The target is an IclR-ED domain-containing protein from Actinomycetes.

Target sequence: MPAHCTSTGKALLAMLTDDELHLLYPDERLIQLTPHSLGTRTELLDAVRTIRSRGFASSKEENEEGVASLAVALASTRSPRLAVNASLPLSRMSSATEQDILTRLVAAAEEIDHLLL

Starting nanobody (VHH), numbered sequentially along the chain: QVQLQESGGGLVQAGGSLRLSCAASGRTSSLLPVGWFRKAPGKEREFVAAINFNPPKTYYADSVKGRFAFSRDNAKNTVYLQMNSLKPEDTAVYYCVAIAILYLGTGKPALSSYWGQGTQVTVSS

Co-folded model of the target and the binder:
């Protein structure tokens, strides 16, 4: 599963520098699993900057039609970097559901970070 | 963990050649994306060359195409950058980089990045 096609993968990619992303994606064109997948490195860099700013990654049908997911990377800088995620049918991803899931993912990430310290 | 050790840098006249080596030690996979970056004084770090997995495909920055050749010896966990027709503008510290995206038993990805210490290449006119 290409990392740029999943919320978990994108959350982890957002932890890399732009140089490191260039290493992973040296070709401007990216493999797409669906029409909704990111198709260029330029699009990936834009998505990663948004993820860095807001603190979470999302995917709507980017690896499978009808599936939505959210992910939060752990704050720990220990190698390897990890993320927590939740997936559900796109039809169930309302704004209220999204916010509830994000709250739960952030709490889970914080709990796991404490266990890793 | 993985440690990267660069070697092969040095001083060379314009038009000359050098071969950089990057040896990986520790727990490694021969399938890791590996590449070279360089940092010249007063310039941002820039991509030079990379090699991907199955099938292996090499990529080069436009400034080095035709002059540099990237290769990999999976049996030795070593990558090489053959640098020919060197120019003064190739002067930089060259870094080897490897990035691991591994899938845990649950199918969840984990991400690690490894950078070497760098090796100086100086091209005099």
């Amino acid at each position: 599963m290409p990392a740029h096609c999943t919320s978990t993968g994108k959350a982890l990619l957002a932890m890399l520098t732009d140089d490191e992303l260039h290493l992973l994606y040296p070709d401007e064109r990216l493999i797409q699993l669906t029409p909704h997948s990111l198709g260029t490195r330029t699009e990936l860099l834009d998505a990663v900057r948004t993820i860095r700013s807001r603190g979470f990654a999302s995917s709507k049908e980017e690896n499978e039609e009808g599936v939505a997911s959210l992910a939060v990377a752990l704050a720990s800088t220990r190698s390897p970097r990890l993320a927590v995620n939740a997936s559900l049918p796109l039809s169930r991803m309302s704004s209220a559901t999204e916010q509830d899931i994000l709250t739960r993912l952030v709490a889970a990430a914080e709990e796991i970070d404490h266990l890793l310290l | 963990q993985v440690q990267l050790q660069e070697s092969g840098g040095g001083l060379v006249q314009a038009g000359g050649s050098l071969r950089l080596s990057c040896a990986a030690s520790g727990r490694t996979s021969s399938l890791l994306p590996v590449g070279w970056f360089r940092k010249a004084p007063g310039k941002e770090r820039e991509f030079v060359a990379a090699i991907n997995f199955n099938p292996p495909k090499t990529y080069y920055a436009d400034s080095v195409k035709g002059r540099f050749a990237f290769s990999r010896d999976n049996a030795k966990n070593t990558v090489y950058l053959q640098m020919n027709s060197l120019k003064p503008e190739d002067t930089a510290v060259y870094y080897c980089v490897a990035i691991a995206i591994l899938y845990l038993g649950t199918g969840k990805p984990a991400l690690s990045s490894y950078w070497g210490q760098g090796t100086q290449v100086t091209v005099s006119s």

Every structure and every effect on binding described here came from computation, and none was measured in an experiment.

## Step 1: P33Y and I99L

For the P33Y and I99L variant, the interface with the target was predicted to be far weaker. In CDR1, P33 had rested on target L24, and tyrosine reached L23 as well. In CDR3, L99 kept the isoleucine's contacts with target E20, L23 and L24, while binder Y103 gained a hydrogen bond to the backbone of target A3. The contacts did not explain the decline, and the starting design remained the parent sequence.

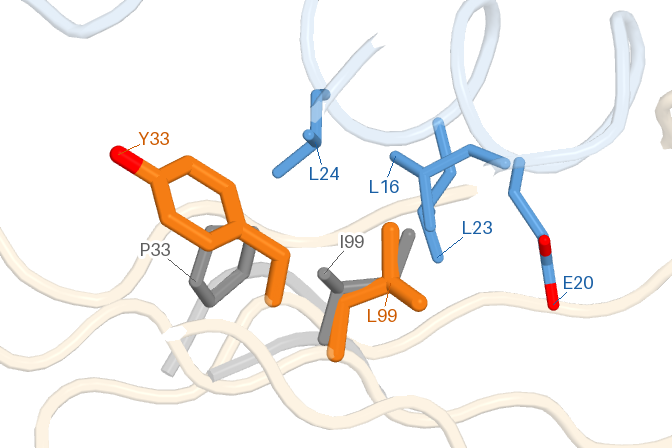
P33Y and I99L near target E20, L23 and L24, with old side chains in gray, new ones in orange and target residues in blue. These views use one predicted model apiece and draw its polar contacts as dashes; some don't hold up in repeat predictions, and the text doesn't count them.

## Step 2: V97R and I99R

For V97R with I99R, predicted binding was much lower, and the pair was dropped. Both CDR3 residues had lain against target L23, with I99 also meeting E20 and L24. The variant could not be placed reliably on the target. Although target D19 and E20 offered negative charge nearby, long, charged arginines probably suited the leucine surface poorly.

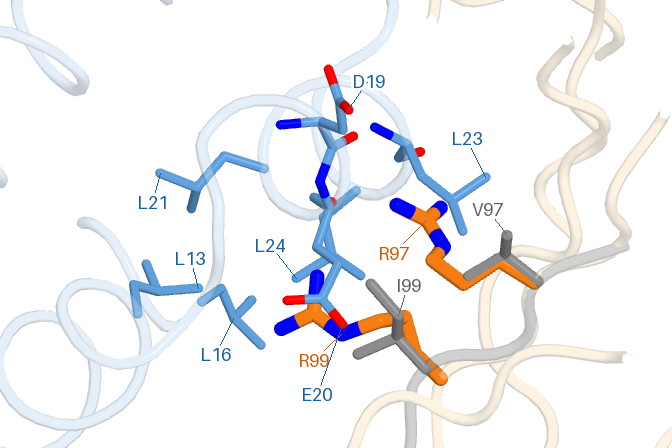
V97R and I99R overlaid on the parent's pose, near target D19, E20, L23 and L24.

## Step 3: P33V and I99F

Grafting P33V and I99F onto the parent sequence greatly loosened its predicted grip, so neither was kept. Both original residues had touched target L24, but the variant's binding position was too uncertain to assign new contacts. Since the replacements were nonpolar, the difficulty may have been shape, whether the bulk of phenylalanine or the loss of proline's backbone constraint.

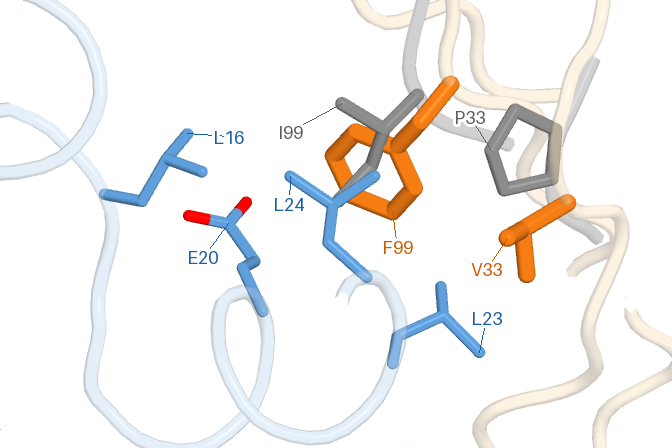
P33V and I99F beside target L16, E20, L23 and L24.

## Step 4: L111I

The L111I variant was predicted to bind better and became the parent sequence. In CDR3, L111 had packed against target L12 and L16 and shared a backbone hydrogen bond with R81. Isoleucine preserved these and also reached target L13, although binder P33 lost touch with target L24.

The two side chains are isomers, so the gain was probably geometric. Isoleucine branches next to the backbone and favors an extended conformation, a plausible advantage for a residue that paired with a target strand while leaning on a helix.

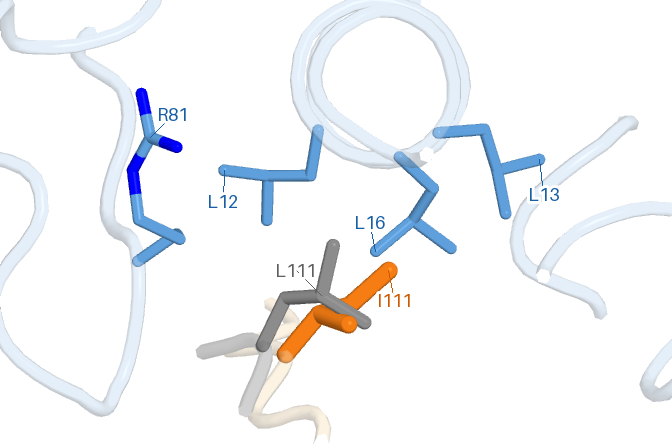
L111I among target L12, L13, L16 and R81.

## Step 5: G35D

For G35D, computed binding was far lower, and the change was discarded. This CDR1 glycine had only grazed target L23, and the aspartate variant yielded no dependable model of the complex. A carboxylate beside that leucine would probably have been crowded and deprived of water. A residue with little contact can still matter for the room it leaves.

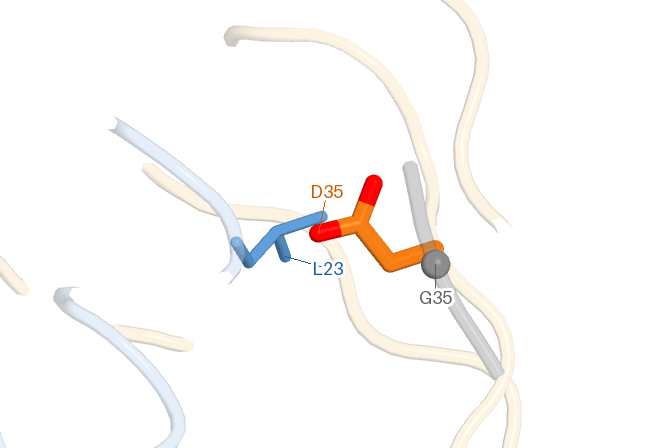
G35D overlaid on the parent's pose, next to target L23.

## Step 6: Y59F and A110Q

Adding Y59F and A110Q loosened the modelled grip sharply, and the parent sequence stood. In CDR2, Y59 had lain against target P26 and D27 and hydrogen-bonded to D27. Phenylalanine, lacking the hydroxyl, kept only the packing. In CDR3, A110 had touched target P80, and glutamine extended to L82, while binder P33 regained target L24. The lost bond or a polar amide against nonpolar residues could each have been costly.

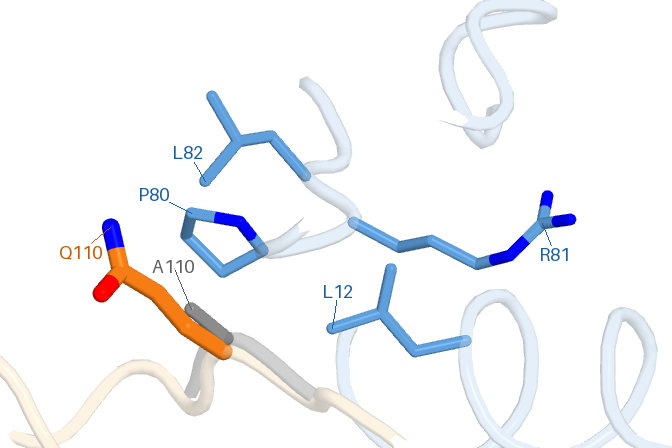
A110Q beside target L12, P80, R81 and L82.

## Step 7: G107S and P109A

With G107S and P109A, the interface was predicted to be stronger, and both changes were carried forward. In CDR3, G107 had made no lasting contact, whereas serine paired backbone to backbone with target N85. A109 traded the proline's packing on target T8 and L12 for a backbone bond with A83. The backbone of binder T106 also bonded to target N85, while binder I101 and I111 lost target L24 and L13, respectively.

CDR3 now ran along the target strand at R81, A83 and N85. Proline lacks an amide hydrogen and glycine is very flexible, so either replacement could have encouraged this pairing.

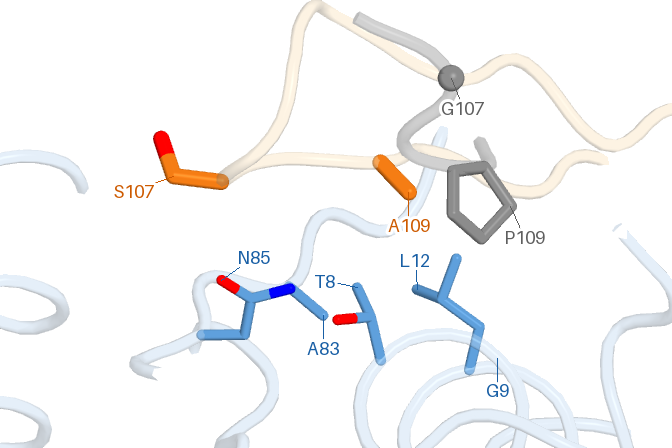
G107S and P109A with target T8, L12, A83 and N85.

## Step 8: I99F, L104V and A110W

For I99F, L104V and A110W, all in CDR3, predicted binding was much lower, and none was retained. F99 added target L23 to the isoleucine's contacts with L16, E20 and L24, and W110 spread from target P80 to L82. V104 lost the leucine's faint touch on target L82, and binder Y103 lost its bond to the backbone of target M1. The larger rings touched more of the target but may have fitted it less well, although no change was tested alone.

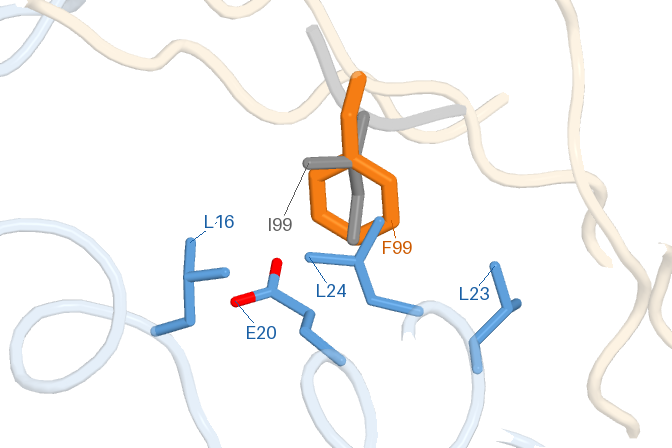
I99F against target L16, E20, L23 and L24.

## Step 9: N52H, P56E and K108V

Grafting N52H, P56E and K108V onto the parent sequence improved its predicted grip, and all three were kept. In CDR2, N52 had merely brushed target L24 and P26. Histidine packed against both and hydrogen-bonded to the backbone of L23, a role suited to a flat ring with polar nitrogens. Position 56 had no steady contact before or after, and V108 in CDR3, like the lysine, only skimmed the target strand.

Binder K57 regained its salt bridge with target D27, while binder Y103 lost its bond to target M1. H52 offered the most direct explanation, but its contribution was not isolated.

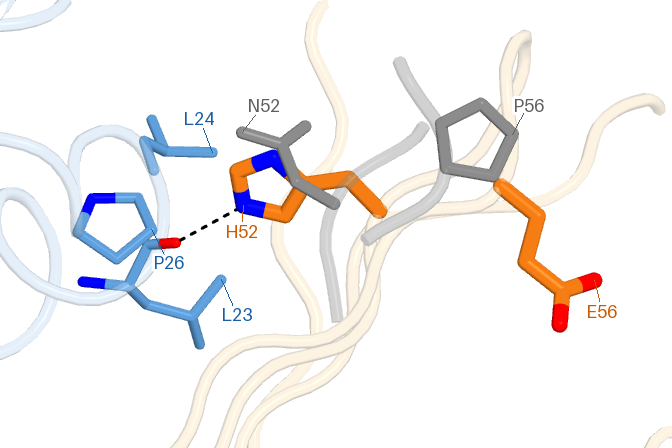
N52H and P56E, with target L23, L24 and P26.

## Step 10: I101F and S107R

The I101F and S107R variant was predicted to bind better and became the parent sequence. In CDR3, I101 had scarcely reached target A3 and L12, whereas phenylalanine packed against both and against G9. A helical glycine leaves a hollow that a flat ring can cover. R107 kept the serine's bonds with target N85 and added another to that residue's backbone. Binder Y103 also settled against target M1, hydrogen-bonding to its backbone and to T6. Either change could have supplied the gain.

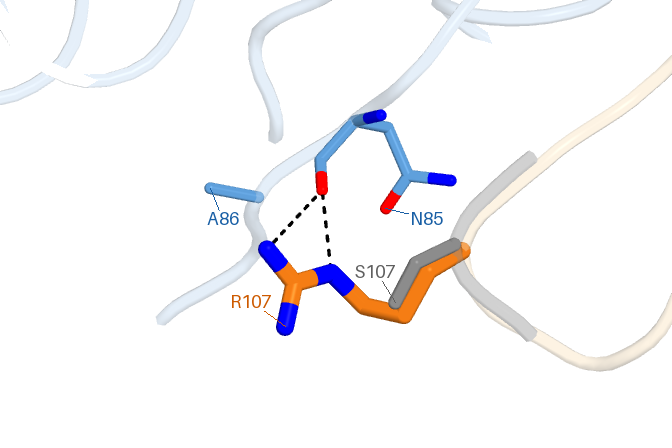
S107R beside target N85 and A86.

## Step 11: F101W and A109V

For F101W with A109V, computed binding was lower, and the pair was set aside. Tryptophan kept target A3 but exchanged G9 and L12 for L13 and L24. V109 lost the alanine's packing on target T8 and its backbone bond with A83, leaving only glancing contacts. Binder V108 and I111 gained packing on target A3 and R81, respectively, but binder Y103 lost its hold on M1 and T6. The added bulk may have pushed CDR3 out of its close fit.

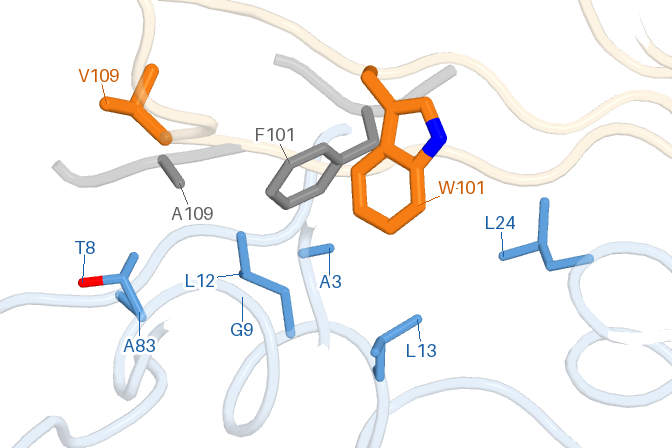
F101W and A109V among target A3, T8, G9, L12, L13, L24 and A83.

## Step 12: Y59Q and S112P

Introducing Y59Q and S112P greatly loosened the predicted grip, so both were rejected. Q59 hydrogen-bonded to the backbone of target P26 and still packed there, but lost the tyrosine's contact with D27. In CDR3, P112 stayed against target P80 without the serine's hydrogen bond to S79. Binder F37, Y103 and T106 also lost contacts with target L23, T6 and N85, respectively, suggesting a disturbance well beyond the changed sites.

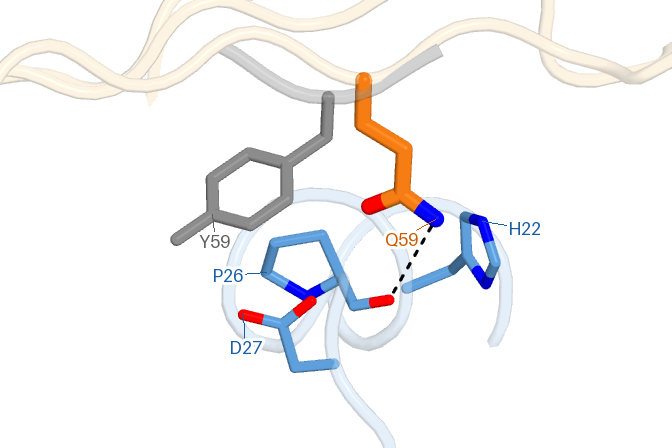
Y59Q near target H22, P26 and D27.

## Step 13: Y59W and I99L

For the Y59W and I99L variant, the modelled interface was weaker, and the parent sequence was kept. W59 retained the packing on target P26 and D27 and added a hydrogen bond to D27, while L99 matched the isoleucine's contacts. Binder T106 and R107 picked up target M1, but binder P33 lost target L24, and F101 moved from target G9 and L12 to L24. That displacement may have outweighed the new contacts. I99L had also accompanied the decline in step 1, making it a suspect, though an unproven one.

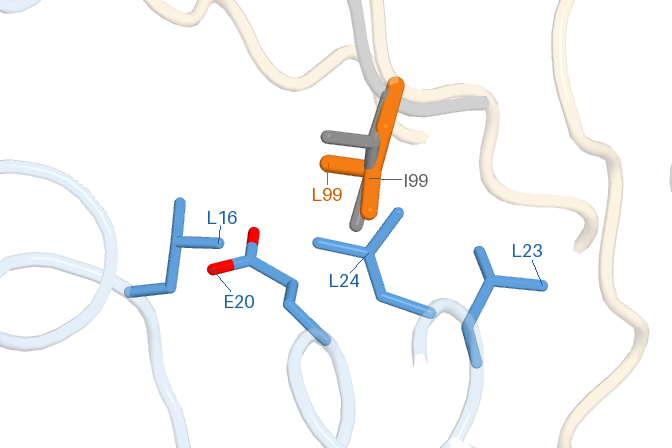
I99L beside target L16, E20, L23 and L24.

## Step 14: F101W and Y103R

For F101W with Y103R, predicted binding was lower, and neither was carried forward. W101 kept target A3 and L12 but touched L13 in place of G9. R103 found no stable partner, giving up the tyrosine's packing and hydrogen bonds at target M1 and T6. Binder L104 gained target L82, while binder T106 and A109 lost N85 and T8, respectively. Both tryptophan variants had lost the G9 contact along with those at M1 and T6, so the decline could not be assigned to arginine alone.

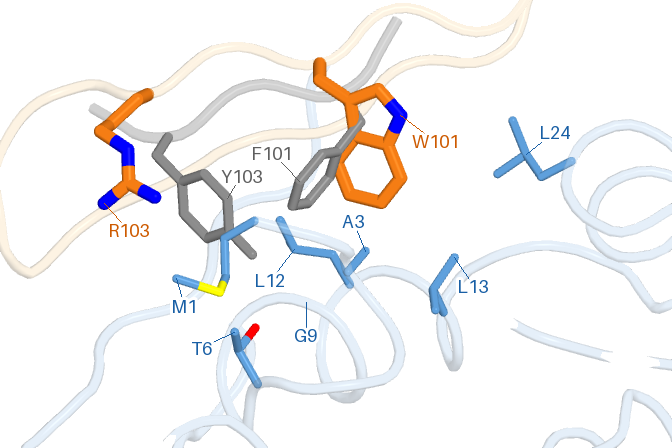
F101W and Y103R with target M1, A3, T6, G9, L12 and L13.

## Step 15: S112N

Grafting S112N onto the parent sequence loosened its computed grip, and serine was retained. Asparagine preserved the hydrogen bond to target S79 and the packing on P80, and added packing on S79. The contacts therefore gave no clear reason for the loss. Together with the proline variant, this suggested that the target loop preferred a small hydroxyl side chain.

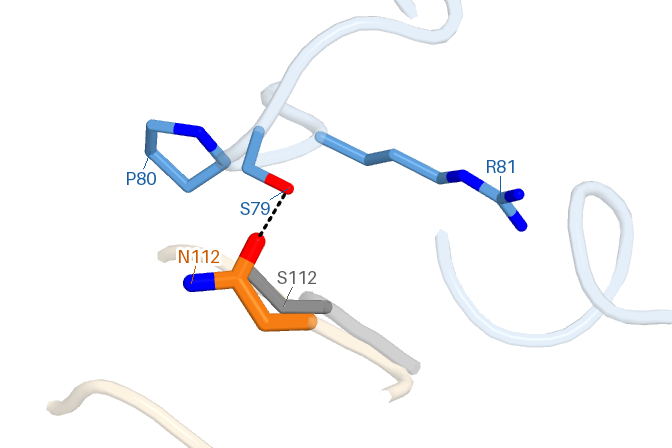
S112N against target S79, P80 and R81.

## Step 16: R107N

The R107N variant was predicted to bind about as well as the parent sequence, which stayed in place. Asparagine kept the backbone pairing with target N85 amid slightly rearranged hydrogen bonds, and binder T106 lost its bond to that residue. Arginine's length and charge thus appeared dispensable, which pointed indirectly to I101F as the more useful change in step 10.

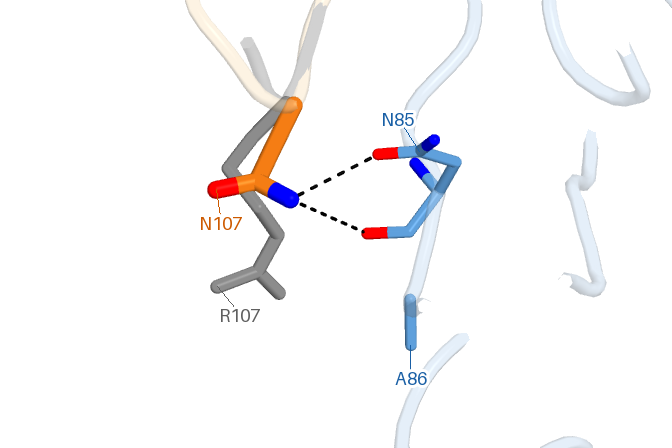
R107N beside target N85 and A86.

## Step 17: R107W and V108L

For R107W with V108L, predicted binding was essentially steady, and the pair was not adopted. W107 lost one of the arginine's bonds to target N85 but kept the backbone pairing and packed on V84. L108, like the valine, made only light contact around the target strand. Such different side chains at 107 were probably tolerated because the main chain did most of the work.

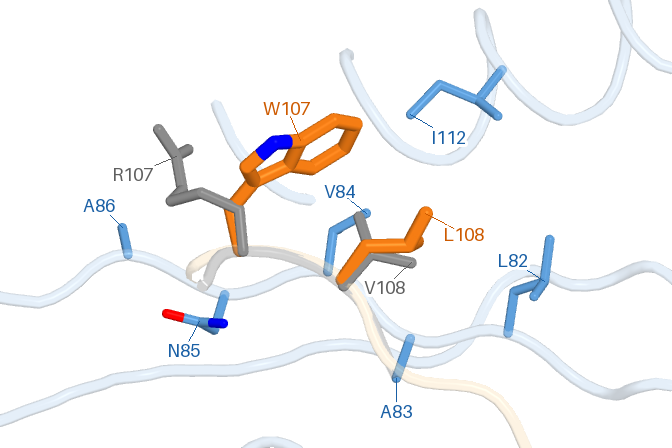
R107W and V108L along target L82, A83, V84, N85 and A86.

## What the target wants from a binder

The best design came from step 10 and carried N52H, P56E, I101F, G107R (by way of serine), K108V, P109A and L111I. It was predicted to bind far better than the starting nanobody, with a confidently modelled interface.

Final sequence: QVQLQESGGGLVQAGGSLRLSCAASGRTSSLLPVGWFRKAPGKEREFVAAIHFNPEKTYYADSVKGRFAFSRDNAKNTVYLQMNSLKPEDTAVYYCVAIAFLYLGTRVAAISSYWGQGTQVTVSS

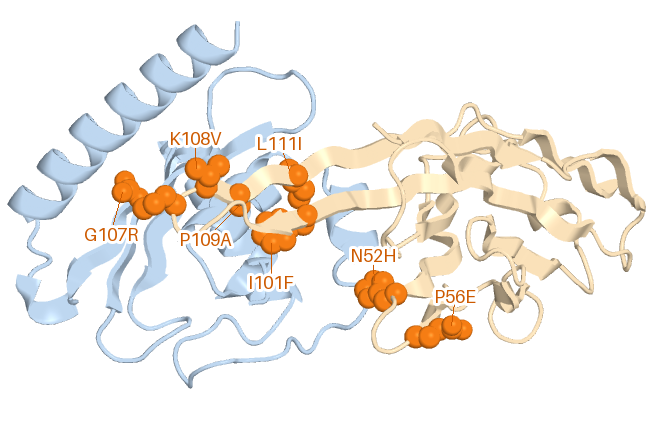
The final complex, with the target in pale blue, the binder in pale orange and side chains that differ from the start as orange spheres.

The predictions favored a CDR3 whose backbone at 107, 109 and 111 paired with target N85, A83 and R81. Position 107 accepted varied side chains, while the best design had a small alanine at 109 and isoleucine at 111, against target L12 and L16. Nearby, the models favored F101 over target A3, G9 and L12, Y103 at M1 and T6, and small A110 and S112 at the S79–P80 loop.

Around target L23 and L24, they favored nonpolar P33, V97 and I99 on the binder, with glycine leaving room at 35. H52 supplied both packing and a backbone bond there, and Y59 covered target P26 and D27. The framework contributed F37 against target L23 and F47 against H22. Polar contacts, whose positions were never varied, linked binder R45 to target D19, K57 to D27, and S113 and W115 to E20.

The predictions argued against charge at binder positions 35, 97 and 99, proline at 109, and asparagine or proline at 112. Every variant that replaced Y59 or I99, enlarged A110 or put tryptophan at 101 also fared worse, though always in company with other changes. Overall, the models favored close fit and backbone pairing over added bulk.